# Minibinder variants against a Spiroplasma pentapeptide repeat-containing protein

The target was a pentapeptide repeat-containing protein from Spiroplasma.

Target sequence: MKTLKDMIKDLTGVTVEKEKINKYLESERLDLEGANLECVYLEDANLECADLRGADLEDANLRCADLKDADLRGANLKDANLECADLRGADLEDADLRGADLYGANLRGADLYGANLECVDLEDANLRGADLYGIKITKKQLEQLTIEED

Starting minibinder sequence: MSEEFEKFKKKAKEIAASQHLRAVLVFFQGYERAAEKYGVFSEEEQEMATDLFAELKSVMPPEKIEEFKEFLKED

Backbone model:
């Protein structure tokens, strides 16, 4: 596969560096509301502030993705790999996270109101300041939850 | 062609149908990384992915591509 830089050169006639491409991607919110993203590869993706309301991200690879302040209300994240993902300030109200891997994820300040977290791996996840009202978890998972003050 | 590549093509076309160039770019960035790191696609499939990206030009409104060009030229 040609690099994305080369493909953009073919598309536009303009030679750009990765930094300029990333600046373009950051200049406006991504609109992915309701998108079918099942099983996609989004490792390390920049999805900061993205609109992902109701998106289907079942089995997606979001390892180390940047989802800071993303809108994930009602998203389907079943069995998604969110290991080490940055979810600070993300809105996960009513999201379905059953079976997701959140090992090491940063959920500081996230809104998890009504989210389904059954069978989620929360080890090393940072939940400081997150809204956990109405979440679905098991007693065993509740013991794993640590709201830590540093 | 692999089942994975057929899924990729279907998803790429669905995302392109939204006419959001940024979403297309993010999607291809992800598969570029996956191809390099995990060998997701064969060399033949990687060439087809390049051709697919070129094809998506016909689905994008010309004004979106022009807007992108103008952004890229900005110093």
């Amino acid at each position: 596969m040609k690099t994305l830089k080369d493909m953009i050169k073919d598309l536009t006639g303009v030679t750009v560096e990765k930094e300029k491409i990333n600046k373009y991607l950051e200049s406006e919110r991504l609109d992915l509301e309701g998108a079918n993203l099942e099983c996609v590869y989004l490792e390390d993706a920049n999805l900061e502030c993205a609109d992902l309301r109701g998106a289907d991200l079942e089995d997606a690879n979001l390892r180390c993705a940047d989802l800071k302040d993303a809108d994930l209300r009602g998203a389907n994240l079943k069995d998604a790999n969110l290991e080490c993902a940055d979810l600070r300030g993300a809105d996960l109200e009513d999201a379905d996270l059953r079976g997701a891997d959140l090992y090491g994820a940063n959920l500081r300040g996230a809104d998890l109101y009504g989210a389904n977290l059954e069978c989620v791996d929360l080890e090393d996840a940072n939940l400081r300041g997150a809204d956990l009202y109405g979440i679905k978890i098991t007693k065993k998972q509740l013991e794993q939850l640590t709201i830590e003050e540093d | 062609m692999s089942e994975e590549f057929e899924k990729f093509k279907k998803k790429a076309k669905e995302i392109a149908a939204s006419q959001h160039l940024r979403a297309v770019l993010v999607f291809f960035q992800g598969y570029e990384r996956a191809a390099e790191k995990y060998g997701v696609f064969s060399e033949e499939e990687q060439e087809m992915a390049t051709d697919l990206f070129a094809e998506l030009k016909s689905v994008m409104p010309p004004e979106k591509i022009e807007e992108f060009k103008e952004f890229l030229k900005e110093d």

All structures and effects on binding were predicted computationally rather than measured.

## Binder helices 2 and 4

The first variant changed binder arginine 22 to histidine and leucine 25 to lysine. Arg22 had formed a salt bridge with target Glu28 and hydrogen bonds to Ser27 and the Tyr24 backbone, while the leucine lay against target Ile8, Tyr24 and Leu25. Predicted binding deteriorated versus the starting design, which remained the template, the best design so far. The binder shifted, placing His22 against target Leu30 and Asp31, with Lys25 only grazing Leu30. Lost polar bonds, a charge at a hydrophobic position, or both may have been responsible.

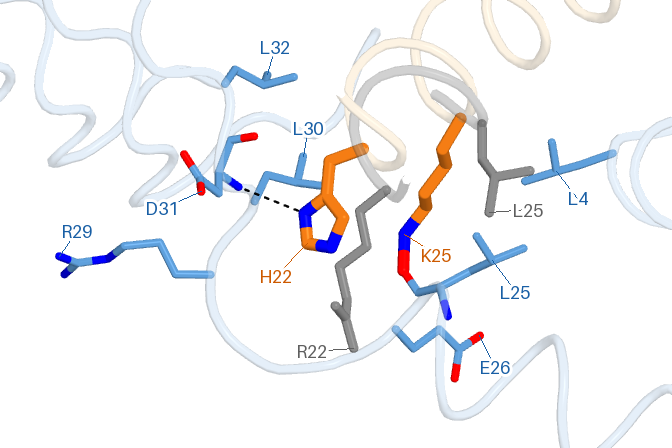
Arginine 22 to histidine and leucine 25 to lysine, with old side chains in gray, new ones in orange and target residues, including Leu25, Leu30 and Asp31, in blue. The close-ups each come from a single predicted structure, whose polar contacts are dashed; some don't hold up in repeat predictions, and the text doesn't count them.

Next came glutamate 32 to isoleucine in helix 2, with leucine 72 to lysine in helix 4. Glu32 had hydrogen-bonded to the backbone of target Leu4, and Leu72 had rested on target Val14 and Val16. The predicted effect on binding was strongly negative, and both were discarded. The binder could not be placed reliably, so no new contacts were available to explain the result.

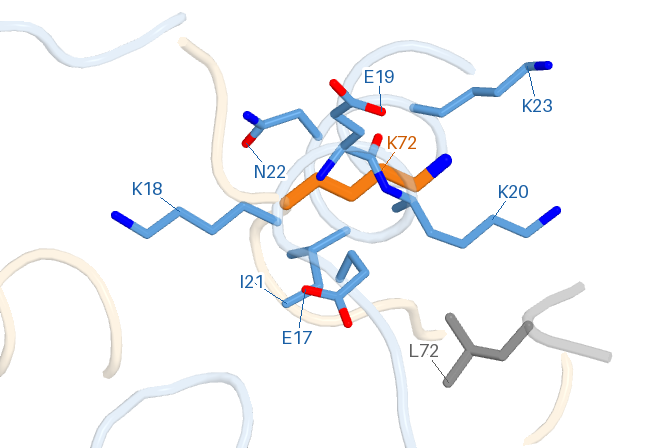
Leucine 72 to lysine, superimposed on the earlier design's pose, near target residues Glu17 to Lys23.

Lysine 37 to glutamine replaced a helix 2 residue that formed a salt bridge with target Glu43 but also lay near the like-charged Arg63. The binder was predicted to be neither tighter nor looser, and the template was unchanged. Gln37 made no persistent target contact; the lost attraction and the relieved repulsion may have cancelled.

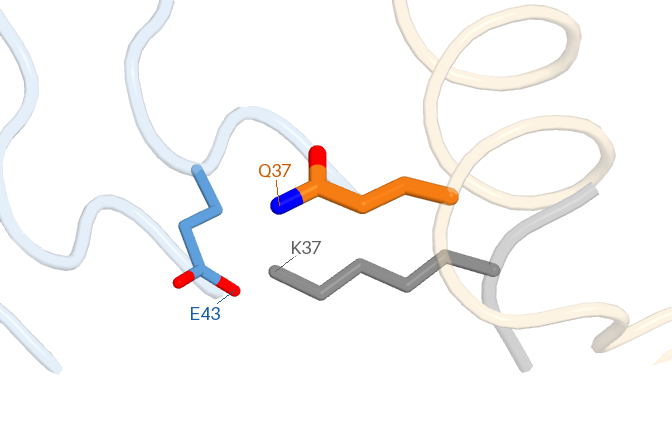
Lysine 37 to glutamine beside target Glu43.

Arginine 22 to valine was combined with glutamine 29 to leucine, both in helix 2. Arg22 had bonded to target Tyr24, Ser27 and Glu28, while Gln29 touched target Leu4 and hydrogen-bonded to Asn22. The pair greatly weakened modelled binding and was dropped. No dependable arrangement of the complex emerged. Neither new side chain can form hydrogen bonds, which offered a plausible explanation.

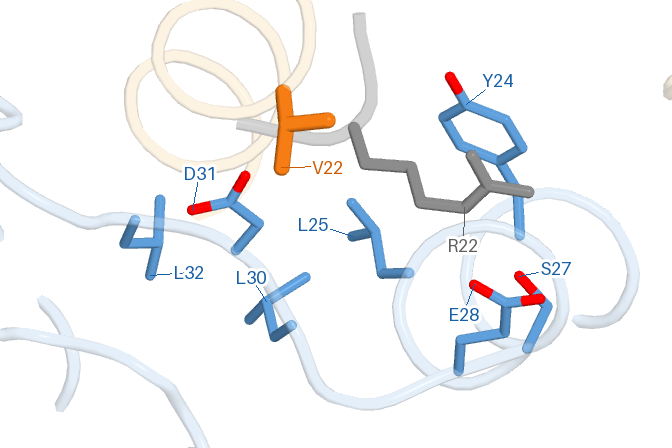
Arginine 22 to valine, with target Tyr24, Ser27 and Glu28.

Another variant changed alanine 34 to leucine in helix 2 and phenylalanine 71 to alanine in helix 4. Ala34 had touched target Tyr41, and Phe71 had spanned target Lys20, Lys23, Tyr24 and Ser27. Predicted binding held, and the template was retained. Leu34 still met target Tyr41, whereas Ala71 reached only target Tyr24. Either the ring mattered less than its contacts suggested, or other changes, such as a new salt bridge from binder Lys11 to target Glu38, offset its loss.

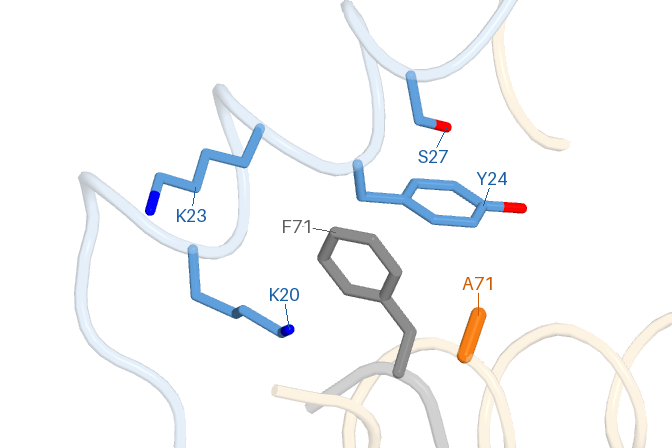
Phenylalanine 71 to alanine, with target Lys20, Lys23, Tyr24 and Ser27.

## Binder position 72, helix 2 and the following loop

Leucine 72 to phenylalanine enlarged the side chain resting on target Val14 and Val16. This binder was computed to be looser than the template and was set aside. Phe72 reached target Val16, Lys20, Ile21 and Tyr24 but left Val14, and binder Phe71 lost its packing against target Lys20. The larger ring may have disturbed the local fit despite its wider reach.

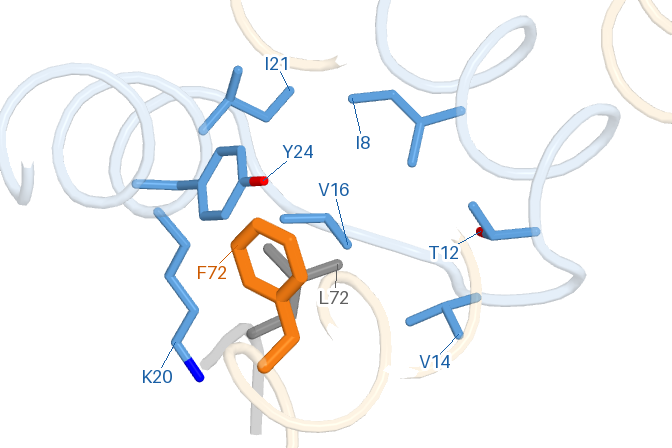
Leucine 72 to phenylalanine among target Val14, Val16, Lys20, Ile21 and Tyr24.

Leucine 25 to tryptophan in helix 2 accompanied valine 40 to tyrosine in the binder's loop. The leucine had contacted target Ile8, Tyr24 and Leu25, and the valine target Tyr41. Modelled binding deteriorated, and neither mutation was kept. Trp25 gained target Leu4 and Leu11 but lost Leu25, while binder Tyr40 found no stable partner. Excess bulk in the helix or the lost loop contact could have contributed.

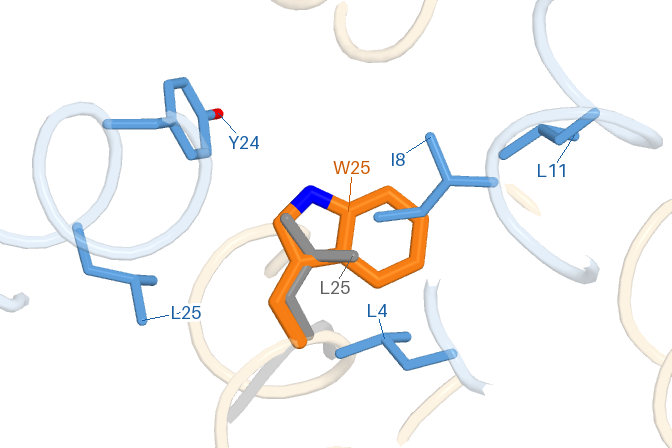
Binder leucine 25 to tryptophan, with target Leu4, Ile8, Leu11, Tyr24 and Leu25.

Leucine 72 to isoleucine altered the branching of the residue facing target Val14 and Val16. The predicted effect was neutral, so the template kept leucine. Ile72 preserved both contacts and added target Lys20, consistent with a site suited to a medium-sized aliphatic side chain.

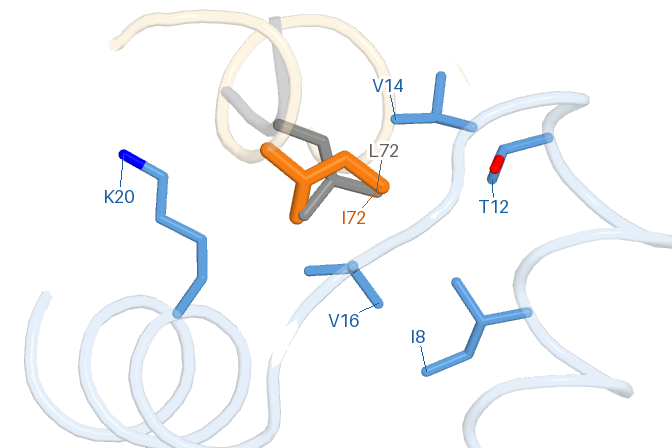
Leucine 72 to isoleucine, with target Val14, Val16 and Lys20.

Valine 40 to proline changed the binder loop residue that lay against target Tyr41. It was predicted to make a looser binder and was not retained. Like tyrosine before it, Pro40 made no lasting target contact, and binder Gln29 also lost its packing on target Leu4. Valine probably fitted against the target's ring better, although proline may also have constrained the loop.

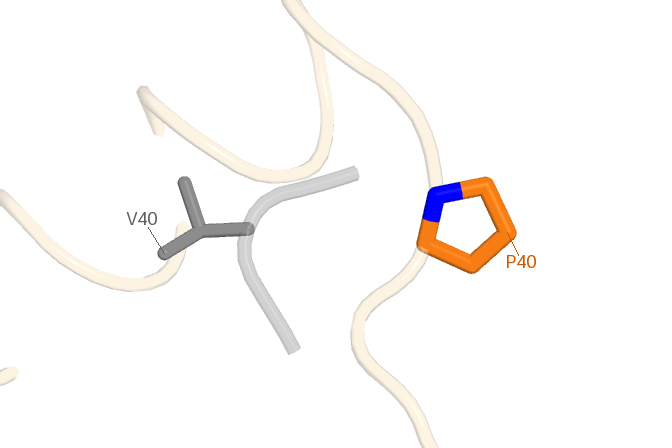
Binder valine 40 to proline, with the old binder superimposed on the new pose.

## Binder helix 1 and its adjoining loop

Lysine 11 to alanine shortened a helix 1 residue that had hydrogen-bonded to target Asn36 and lain along Leu37, Glu38 and Val40. The mutation strengthened predicted binding and entered the template. Ala11 only brushed target Asn36 and Val40, while binder Lys7 gained contact with target Cys39. A small side chain may have let the helix settle more comfortably, outweighing the lost hydrogen bond.

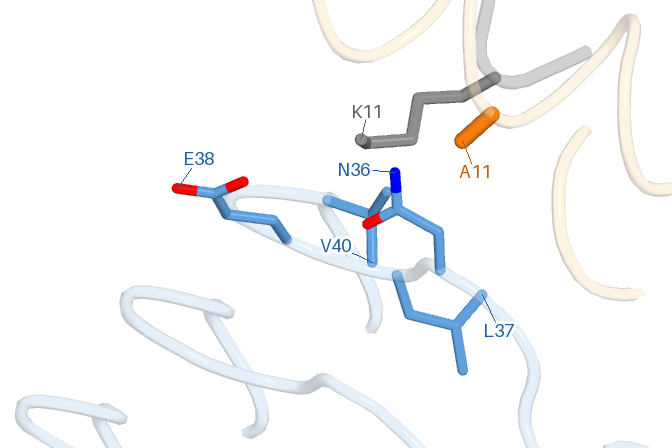
Lysine 11 to alanine, with target Asn36, Leu37, Glu38 and Val40.

On that template, isoleucine 15 to leucine in helix 1 was paired with histidine 20 to asparagine in the loop. Ile15 had contacted target Leu37, and His20 had marginal contact with target Asp31. Computed binding improved, and both were carried forward. Leu15 lightly touched target Leu32, Ala35 and Leu37, Asn20 hydrogen-bonded to the target Asp31 backbone, and binder Lys7 gained a salt bridge with target Glu38. These polar bonds may explain the gain, though neither mutation was tested alone.

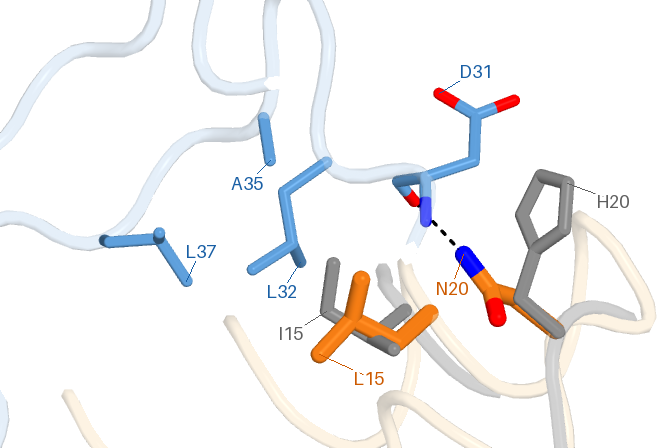
Isoleucine 15 to leucine and histidine 20 to asparagine, with target Asp31, Leu32, Ala35 and Leu37.

## The target's N-terminal helices

Phenylalanine 28 to valine reduced a binder helix 2 side chain that rested on target Met7. The variant was predicted to be far looser than the template and was rejected. Val28 still touched target Met7 and added Leu4, so local contacts did not explain the large decline. Elsewhere, binder Phe27 and Leu56 lost target Leu37 and Leu11, respectively, suggesting that the ring had supported the surrounding packing.

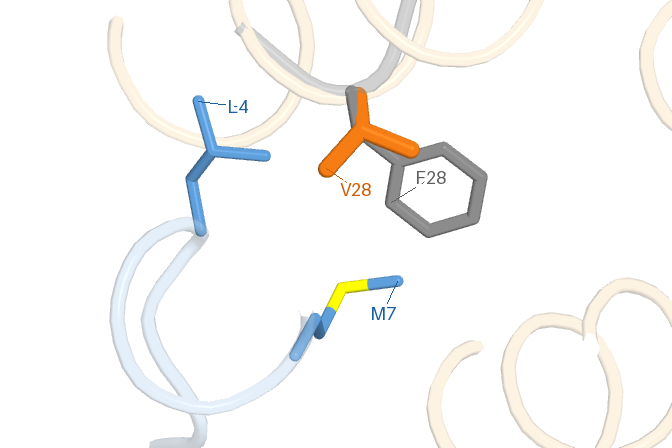
Phenylalanine 28 to valine beside target Leu4 and Met7.

Glutamine 29 to isoleucine was tested with lysine 69 to tyrosine in helix 4. Gln29 had engaged target Leu4 and Asn22, and Lys69 target Thr12. Predicted binding deteriorated sharply, and the template stood. Ile29 retained target Leu4 but lost the hydrogen bond to Asn22, while Tyr69 moved to target Val14. Both hydrophobic replacements of Gln29 had thus fared badly, hinting that the bond mattered, although each came with a second mutation.

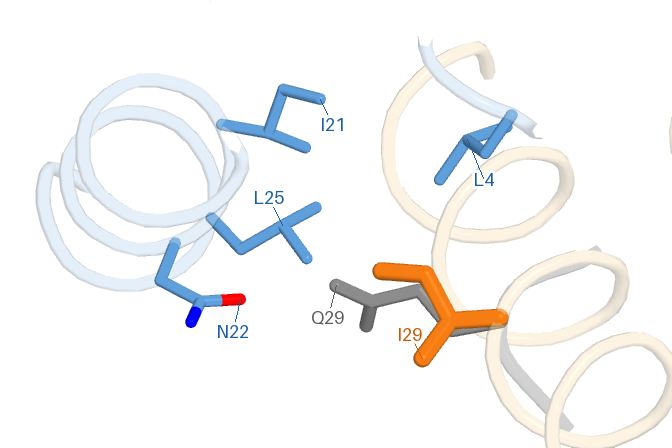
Glutamine 29 to isoleucine, with target Leu4, Ile21, Asn22 and Leu25.

Arginine 22 to histidine was then paired with threonine 50 to tyrosine in helix 3. Arg22 had bonded to target Tyr24, Ser27 and Glu28, and Thr50 had touched target Lys2. The modelled effect was negative, and neither was adopted. His22 stayed against the target without arginine's polar bonds. Tyr50 spread across target Lys2, Asp6 and Met7 and hydrogen-bonded to Asp10, but any benefit apparently fell short of the losses.

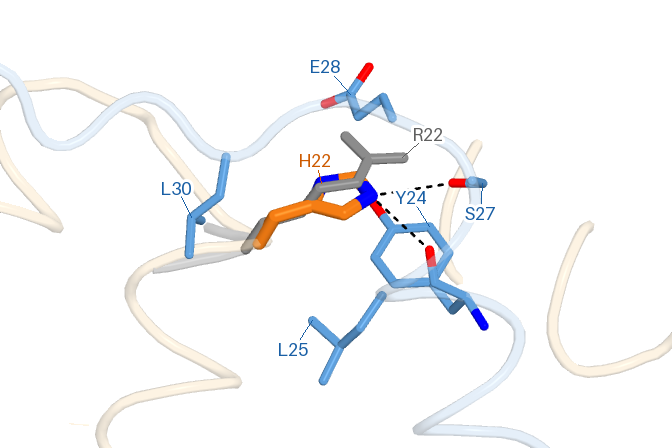
Arginine 22 to histidine, with target Tyr24, Ser27, Glu28 and Leu30.

Glutamate 32 to valine replaced the residue that touched target Thr3 and Leu4 and hydrogen-bonded to the Leu4 backbone. The binder was expected to be looser, so glutamate stayed. Val32 made only glancing contact with target Met1, Lys2, Leu4 and Met7. A carboxylate can satisfy an exposed backbone amide near the start of a helix, a probable role here that neither valine nor the earlier isoleucine could fill.

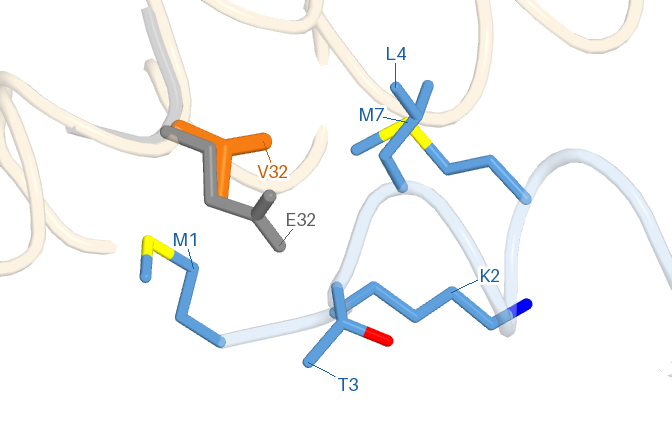
Glutamate 32 to valine, with target Met1, Lys2, Thr3, Leu4 and Met7.

Arginine 22 to methionine changed, by itself, the residue bonded to target Tyr24, Ser27 and Glu28. It weakened predicted binding and was not kept. Met22 preserved the packing against target Tyr24, Leu25 and Glu28 but lacked the hydrogen bonds and salt bridge. This pointed to arginine's charged tip as the important feature, in agreement with the histidine and valine variants.

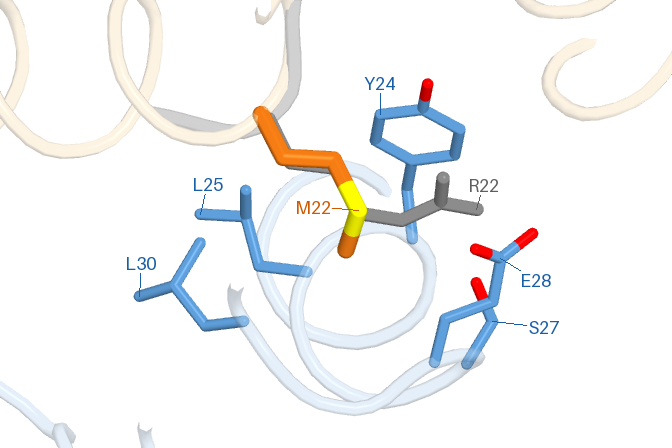
Arginine 22 to methionine, with target Tyr24, Leu25, Ser27 and Glu28.

## Binder helix 2 and the target's loops

Tyrosine 31 to lysine was combined with alanine 35 to valine in binder helix 2. The tyrosine had skimmed target Met1 and Tyr41, and the alanine had rested on Met1. Predicted binding improved, and both joined the template. Lys31 only grazed target Tyr41 and Val35 had no consistent target contact, while binder Glu43 now met target Met1. These modest changes did not clearly explain the gain or show which mutation produced it.

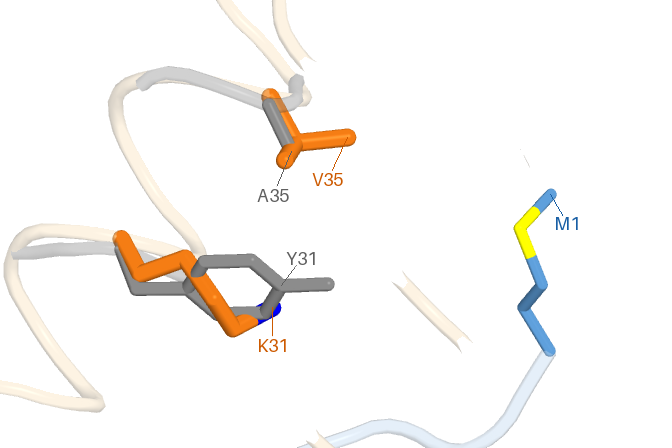
Tyrosine 31 to lysine and alanine 35 to valine in the binder, with target Met1.

Phenylalanine 27 to leucine changed a helix 2 residue lying against target Leu37 and Val40. The binder was predicted to be tighter than the template, and the mutation was kept. Leu27 contacted only target Val40, while binder Glu4 and Leu21 gained packing on target Tyr41 and Tyr24, respectively, and binder Lys57 lost target Leu11. The smaller side chain may have allowed neighbouring surfaces to seat better.

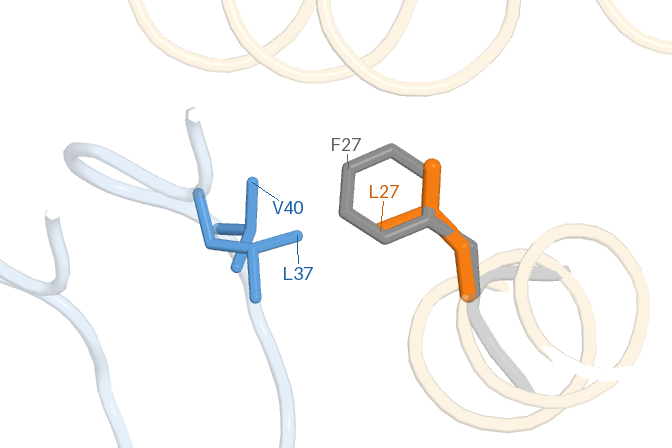
Phenylalanine 27 to leucine beside target Leu37 and Val40.

## The whole interface

The best design combined lysine 11 to alanine, isoleucine 15 to leucine, histidine 20 to asparagine, phenylalanine 27 to leucine, tyrosine 31 to lysine and alanine 35 to valine. Its predicted binding was far better than that of the starting design, and its interface was modelled with confidence.

Final minibinder sequence: MSEEFEKFKKAAKELAASQNLRAVLVLFQGKERAVEKYGVFSEEEQEMATDLFAELKSVMPPEKIEEFKEFLKED

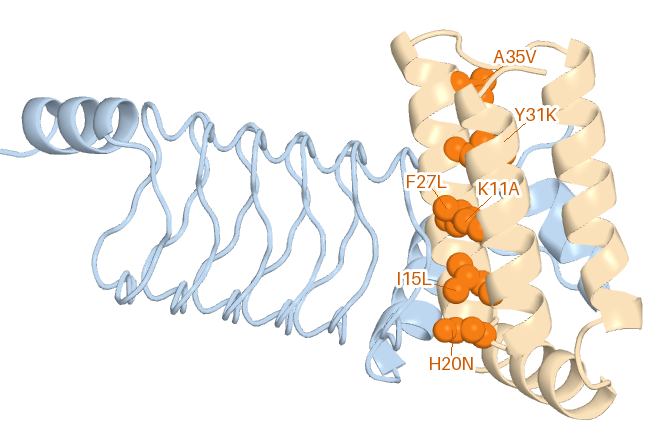
The final complex, with the target in pale blue, the binder in pale orange and side chains that differ from the start as orange spheres.

The predictions favored hydrophobic cover for the target's N-terminal helices. Binder Leu25, Phe28, Phe53 and Phe68 together covered target Leu4, Met7, Ile8, Leu11 and Tyr24. Leucine or isoleucine at binder position 72 suited target Val14 and Val16, and valine at position 40 suited target Tyr41.

Around this surface, they favored specific polar partners: arginine at binder position 22 for target Tyr24, Ser27 and Glu28, and glutamate at 32 for the target Leu4 backbone. Glutamine at 29 for target Asn22 and asparagine at 20 for the target Asp31 backbone were supported only by paired mutations, as were binder Leu15, Lys31 and Val35. Opposite the target loop from Asn36 to Val40, smaller side chains were preferred, with alanine at binder position 11 and leucine at 27.

The predictions disfavored trading the polar anchors for hydrophobic residues, shrinking binder Phe28 to valine, and placing proline at 40 or phenylalanine at 72. Paired mutations also argued, less directly, against lysine at 25 or 72, tryptophan at 25 and tyrosine at 40. Overall, matching a side chain's size and chemistry to its site was a better guide to predicted binding than extending its reach across the target.